Changing a nanobody against a DUF2249 domain-containing protein from Ideonella sp.

Target: MTLTTYGTKIDLREIPPRCHHSLVLNTYRLLQVGQSMELIHDQDPSAVYDQLQEHDAGGFFWNCMETAPSVWRGRVVRLEQRSNPAPALPHHPDALHGADA

Starting nanobody, numbered sequentially along the chain: QVQLVESGGGLVQPGGSLRLSCAASGFTFGIKIMGWYRQAPGKQRELVARFISESIKYYADSVKGRFTISGDNAKNTVYLQMNSLKPEDTAVYYCNAILIIVTENWRAEDYWGQGTQVTVSS

Computed backbone of the complex, before any changes:
């Protein structure tokens, strides 16, 4: 994974499809609020959008377009996040959750 | 500079309705995304709804089916229609605006209003 000063670019055409999910999600988790990543694919990367919606709906902006024949560029901008309560861990800090879970 | 002005808060009985408005001014070039957060006493601020585009809107599970976000891109205004209000909806509601800066590397900056109180008395 290579991070630049202004963003991250991932060329999915060079990566086996079985690795796309984890690579995209791990890269997304490293983005700070306001940072972005660009995905390059030889087909509509709508599966990536669906994946991110499942994991962080409302937390990102998505833009995608075919910029040349069989060259799709998807852009993900990390938006201001909801507070993430700490998951239950062996070293349990104070967690701020809804009371009735 | 960028200013967000919320209005429409108040006191309402359970089952009632309120409509919040947020007017934004002072934006520079870019794509604007507006939404609403809320914070109840002693709790963390949470995202309630976000107007990403005319076709893409987000709602927290706790408000789906009761709250509707709408926007007017030309007027830099977002609205939150809150129906079937419950005591647990009591909070300060904050307008949030996110400016997407479209350059070589896309990025976002966010801005916040001062908040408007919504109280649902049981």
């Amino acid at each position: 994974m290579t991070l630049t000063t202004y963003g991250t670019k991932i060329d999915l055409r060079e990566i086996p499809p079985r690795c796309h999910h984890s690579l995209v999600l791990n890269t997304y988790r490293l983005l700070q609020v306001g940072q972005s990543m660009e995905l390059i694919h030889d087909q509509d990367p709508s599966a990536v959008y669906d994946q991110l919606q499942e994991h962080d709906a409302g937390g990102f902006f998505w833009n995608c377009m075919e910029t040349a024949p069989s060259v799709w560029r998807g852009r993900v901008v990390r938006l201001e996040q909801r507070s993430n309560p700490a998951p239950a861990l062996p070293h349990h800090p104070d967690a701020l959750h809804g009371a009735d879970a | 500079q960028v200013q967000l002005v919320e209005s429409g808060g108040g006191l309402v009985q359970p089952g009632g309705s309120l409509r919040l408005s947020c007017a934004a001014s002072g934006f520079t070039f870019g794509i604007k995304i507006m939404g609403w957060y809320r914070q109840a006493p002693g709790k963390q601020r949470e995202l309630v709804a976000r107007f990403i585009s005319e076709s893409i809107k987000y709602y927290a599970d706790s408000v789906k089916g009761r709250f509707t976000i709408s926007g007017d891109n030309a007027k830099n205004t977002v609205y939150l229609q809150m129906n079937s209000l419950k005591p647990e909806d009591t909070a300060v509601y904050y307008c949030n605006a996110i400016l997407i800066i479209v350059t070589e590397n896309w990025r976002a900056e966010d801005y916040w209003g001062q908040g408007t109180q919504v109280t649902v008395s049981s």

All structures and effects on binding here were computed from predicted interfaces, not measured.

1. Y58->L + I98->L. In the starting binder, the first template, Y58 (CDR2) lay against target A57 and G58, and I98 (CDR3) against target L79. The variant was predicted to bind far more weakly, with no reliable pose. Both sites stayed hydrophobic, so the lost ring or altered branching may have mattered.

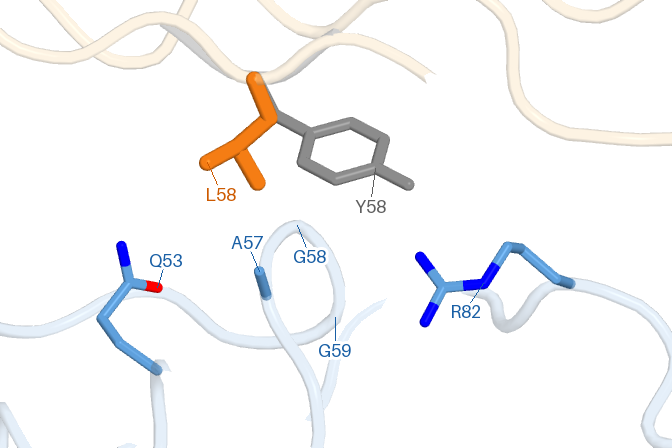
Y58->L near target A57 and G58, with the old side chain gray, the new one orange and target residues blue. In every panel, a dashed line is a polar contact in that particular model; a bond that most other predictions lack is treated as absent in the text.

2. I31->A + E104->V + N105->K. Binder I31 (CDR1) contacted target F61; in CDR3, E104 grazed target R75 and N105 rested on target Y6. Binding was predicted to be severely impaired, leaving the pose uncertain. Alanine may have covered F61 poorly, though the CDR3 changes also made the loop more positive.

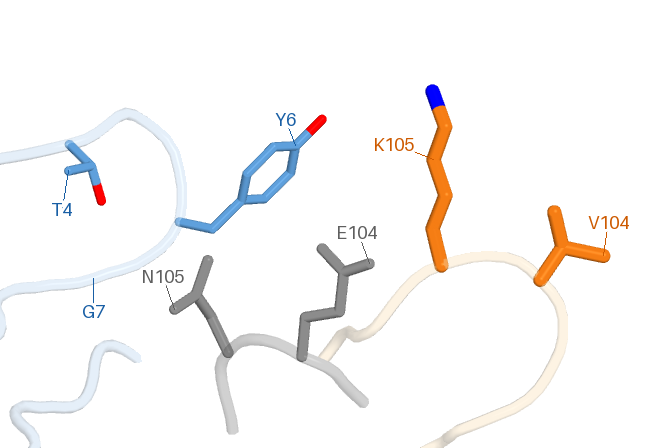
E104->V + N105->K near target T4, Y6 and G7.

3. I33->V + I98->Y. Binder I33 (CDR1) touched target F61 and L79, and I98 shared L79. This pair was predicted to improve binding and became the template. In a shifted pose, binder V33 kept F61, while Y98 reached target V33, L79 and E80 and hydrogen-bonded to the E80 backbone. That wider coverage probably outweighed losing the bond from framework Y37 to E80.

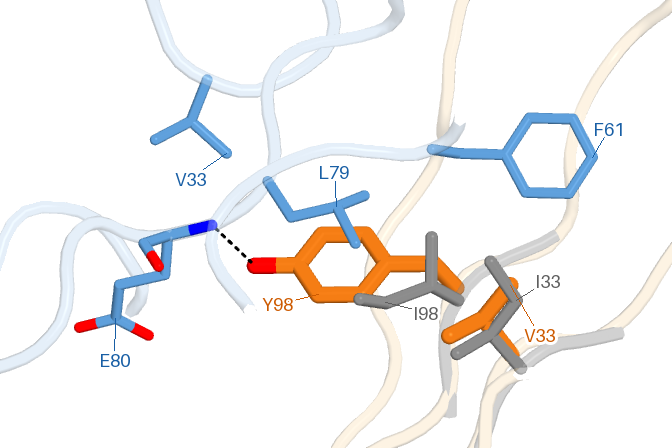
I33->V + I98->Y with target V33, F61, L79 and E80.

4. R50->N + Y98->L + R107->K. Binder R50 (CDR2) hydrogen-bonded to the target G58 backbone and leaned on L79. Y98 covered target V33, L79 and E80, and R107 (CDR3) brushed target G34 and V77. The changes were predicted to destabilize the complex greatly, and no dependable pose emerged. Asparagine may have been too short to replace arginine, and leucine lacked tyrosine's hydroxyl.

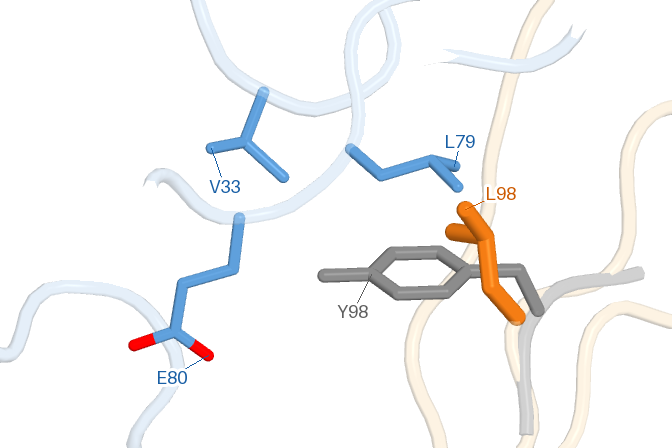
Y98->L beside target V33, L79 and E80.

5. I31->T + Y58->N + Y98->L. These binder residues had touched target F61, A57/G58 and V33/L79/E80, respectively. Much weaker binding was predicted, without a trustworthy pose. Removing two rings and making position 31 polar probably cost too much nonpolar contact.

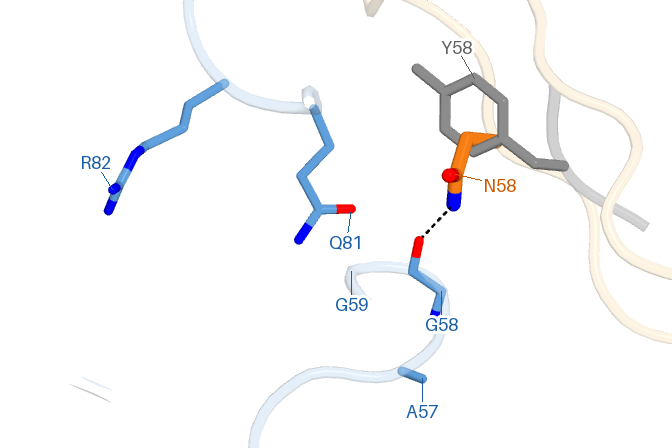
Y58->N near target A57, G58 and R82.

6. R50->M + A108->T. Binder R50 bonded to target G58, and A108 (CDR3) paired backbone to backbone with target G34. The variant was predicted to impair binding heavily and could not be placed reliably. Methionine cannot donate arginine's hydrogen bond, and a branched threonine might have crowded the backbone pairing.

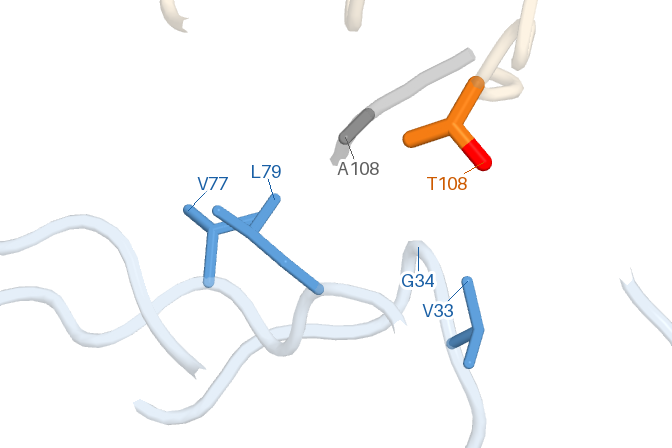
A108->T beside target V33, G34 and V77.

7. R50->L + A108->H. The same binder residues, bonded to the backbones of target G58 and G34, were changed again. The complex was predicted to be far less stable, its arrangement unresolved. Leucine's side chain offered G58 no donor, and histidine added bulk where the chains ran close; either could explain it.

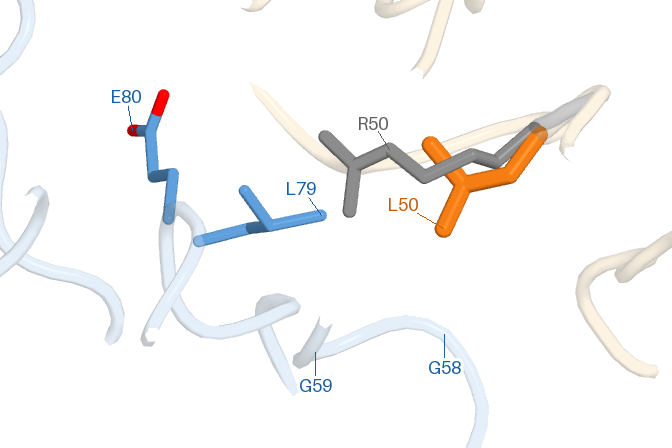
R50->L near target G58, L79 and E80.

8. V33->W + Y98->W + I100->D. Binder V33 touched target F61, Y98 covered the target's L79 region, and I100 (CDR3) sat on target F61 and V77. The prediction was a steep loss of binding, with no clear pose. Two tryptophans may have overfilled the interface, and burying aspartate against hydrophobic residues is usually costly.

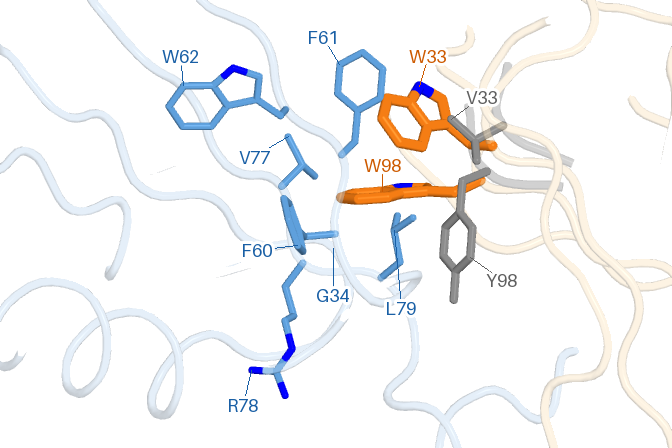
V33->W + Y98->W near target F61, V77 and L79.

9. Y98->N + N105->Y. Binder Y98 contacted target V33, L79 and E80, while N105 now only skimmed target T5, G7, K9 and S36. This variant was predicted to bind far less tightly and had no settled pose. Polar asparagine was probably a poor partner for L79, although tyrosine could also have disturbed CDR3.

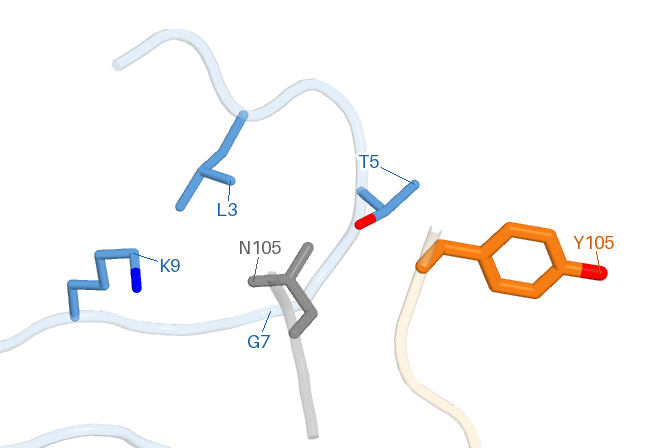
N105->Y near target T5, G7 and K9.

10. Y98->F + N105->S. Binder Y98 hydrogen-bonded to the target E80 backbone, and N105 lay loosely by target K9 and S36. The pair was predicted to impair binding sharply, yielding no credible pose. Phenylalanine kept the ring but not the hydroxyl. Still, every variant replacing N105 had fared badly, so that residue may have mattered more than its contacts suggested.

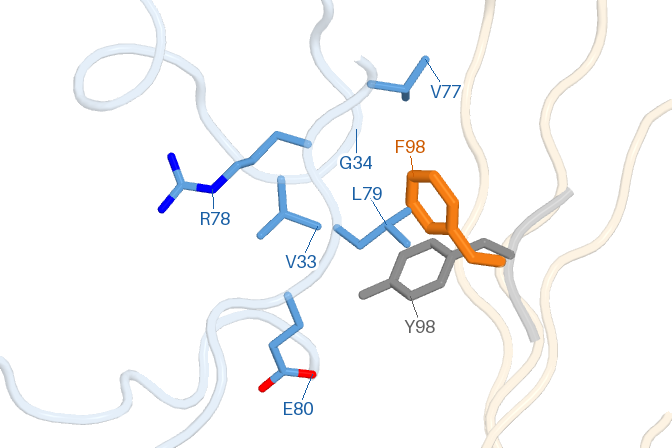
Y98->F beside target V33, L79 and E80.

11. I31->V + Y98->I + D110->Y. Binder I31 touched target F61 and Y98 touched target V33, L79 and E80; D110 (CDR3) had no stable partner. Predicted binding was essentially unchanged, so the template stayed. The pose moved, with V31 keeping F61 and I98 only L79. Y110 covered target V33 and L79 and bonded to the L79 backbone, and binder Y37 regained E80, plausibly compensating for the lost tyrosine.

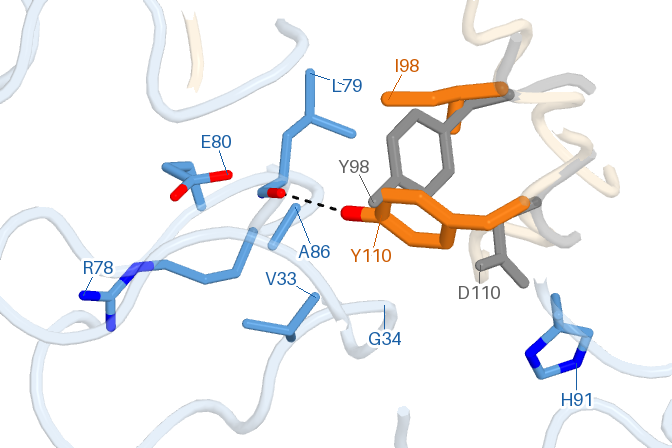
Y98->I + D110->Y with target V33, L79 and E80.

12. R50->K + Y58->D. Binder R50 engaged target G58 and L79, and Y58 lay over target A57 and G58. A major destabilization was predicted, with the pose undetermined. Lysine kept the charge but not arginine's hydrogen-bonding geometry, and aspartate lacked a flat packing face, so either may have loosened CDR2.

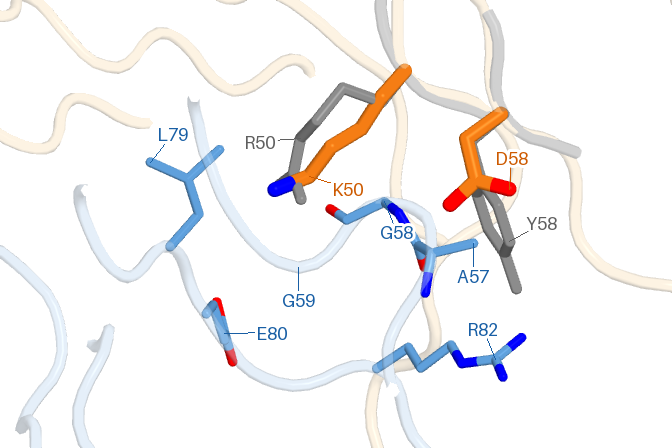
R50->K + Y58->D near target A57, G58 and E80.

13. I56->F + T103->G + D110->F. Binder I56 (CDR2) just reached target Y49, while T103 and D110 in CDR3 had no lasting contacts. The variant was predicted to bind more tightly and became the template. The pose shifted: F56 met the target's helical Q53, F110 met target H97, and binder I52 gained target G58. G103 touched nothing consistently. The added aromatic packing probably helped, though no change was tested alone.

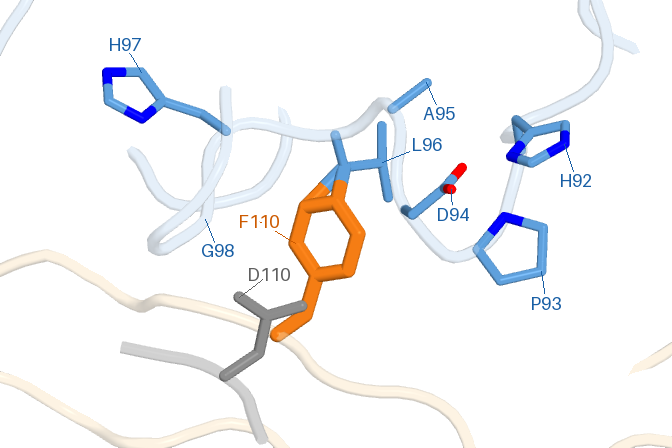
D110->F near target L96 and H97.

14. I31->V + E109->Y. Binder I31 rested on target F61, and E109 (CDR3) grazed target H97 and A99. These changes were predicted to impair binding and were dropped. V31 kept F61 and Y109 bonded to the target D100 backbone, but binder I100 lost target V77. A bond to the possibly flexible tail may have been a poor trade for hydrophobic packing.

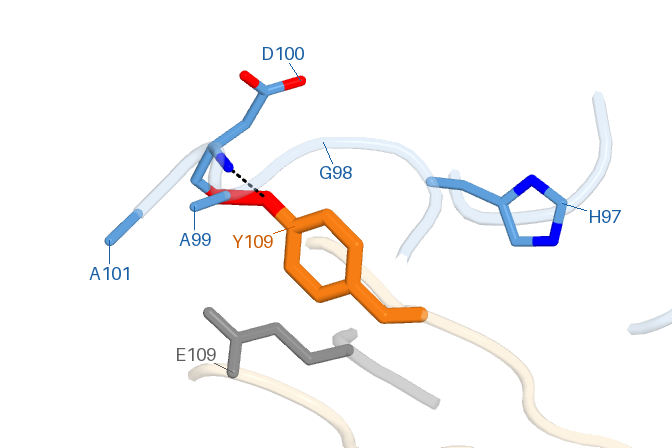
E109->Y near target H97, A99 and D100.

15. S53->G + Y98->I. Binder S53 (CDR2) had no regular partner, and Y98 contacted target V33, L79 and E80. The pair was predicted to stabilize the complex and was carried forward. I98 touched only L79, and G53 had no steady contact. As the pose shifted, binder K32 replaced I31 and V33 on target F61, binder V33 moved onto L79, and framework L47 left target R82. R50 gained a salt bridge to target E80, which may explain the improvement.

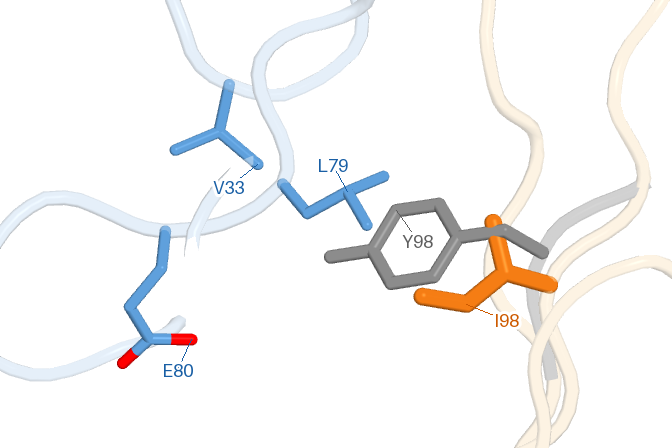
Y98->I beside target V33, L79 and E80.

16. R50->T + F56->L. Binder R50 now held both the target G58 backbone and E80, and F56 lay on target Q53. The variant was predicted to bind much more weakly, and its pose was unreliable. Short, neutral threonine could not form the salt bridge, and leucine may have covered Q53 less well.

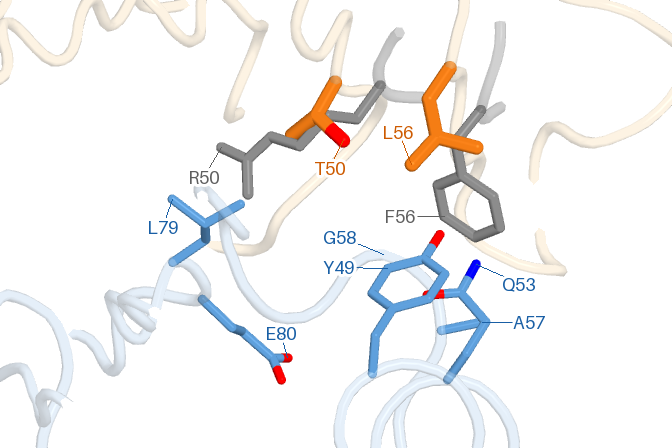
R50->T + F56->L near target Q53, G58 and E80.

17. K32->L + L99->K + V102->P. Binder K32 (CDR1) lay against target F61, whereas L99 and V102 (CDR3) had no persistent contacts. Little effect on binding was predicted, and the template was kept. The pose shifted and none of the new residues engaged the target steadily, suggesting that the K32 contact was dispensable.

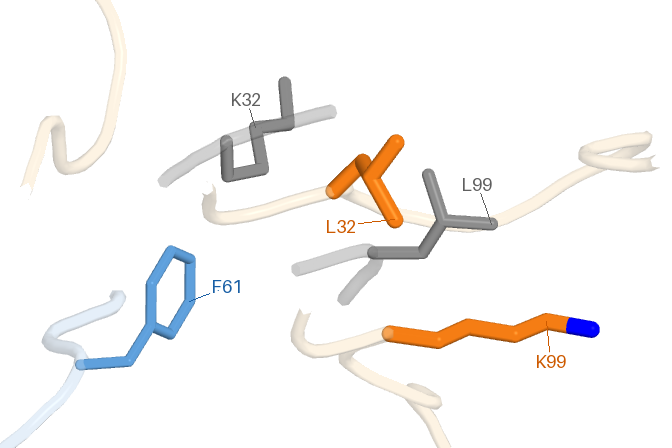
K32->L + L99->K with target F61.

18. F56->G + Y58->D + E104->P. Binder F56 touched target Q53, Y58 touched target A57 and G58, and the E104 backbone bonded to target K9. Binding was predicted to be drastically impaired, with no convincing pose. Both CDR2 rings were gone, and proline may have distorted the backbone beside K9.

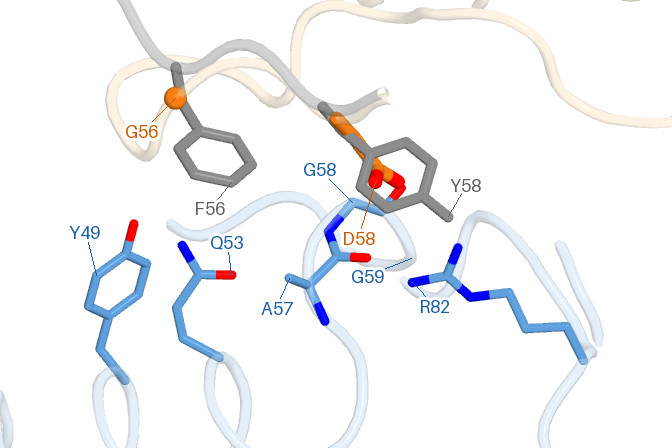
F56->G + Y58->D near target Q53, A57 and G58.

19. R50->H + R107->P + A108->L. Binder R50 bonded to target G58 and E80, R107 brushed target G34 and V77, and A108 paired with the G34 backbone. The set was predicted to destabilize the complex severely, and no firm pose was found. Histidine is shorter than arginine and mostly neutral, while proline may have disrupted the neighboring backbone pairing.

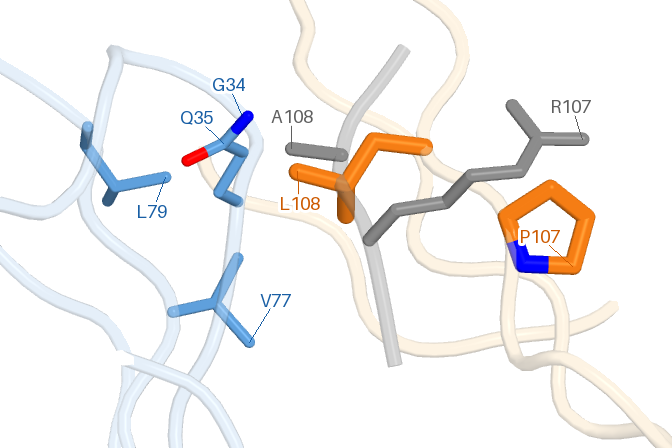
R107->P + A108->L near target G34, V77 and L79.

The best design was variant 15, predicted to bind far more tightly than the start, with a confidently modelled interface. Its net changes were I33->V + S53->G + I56->F + T103->G + D110->F.

Final nanobody: QVQLVESGGGLVQPGGSLRLSCAASGFTFGIKVMGWYRQAPGKQRELVARFIGESFKYYADSVKGRFTISGDNAKNTVYLQMNSLKPEDTAVYYCNAILIIVGENWRAEFYWGQGTQVTVSS

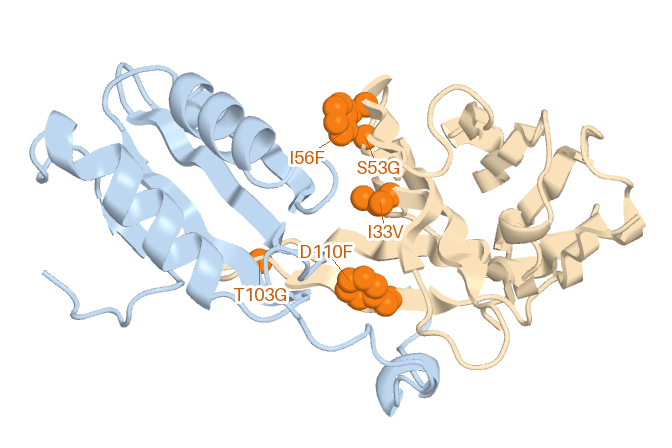
The final complex, with the target pale blue, the binder pale orange and side chains differing from the start as orange spheres.

The predictions favored hydrophobic cover for target F61, V77 and L79. Binder I52 and I100 lay on F61, I100 and W106 on V77, and V33, I98 and F110 on L79, with F110 also reaching target V33. Position 98 accepted isoleucine or tyrosine, depending on its neighbors. In CDR2, they favored aromatic rings at 56 and 58, facing target Q53 and A57/G58.

On the polar side, they favored arginine at binder 50, bridging the target G58 backbone and E80, with Y37 also bonding to E80. The CDR3 backbone at E104, W106 and A108 bonded to target K9, S36 and G34.

The predictions argued against replacing binder R50, Y58 or N105, enlarging A108, putting leucine at 98, or placing charge or proline where CDR3 packed or paired with the target. Those changes always came with others, so each warning is an inference.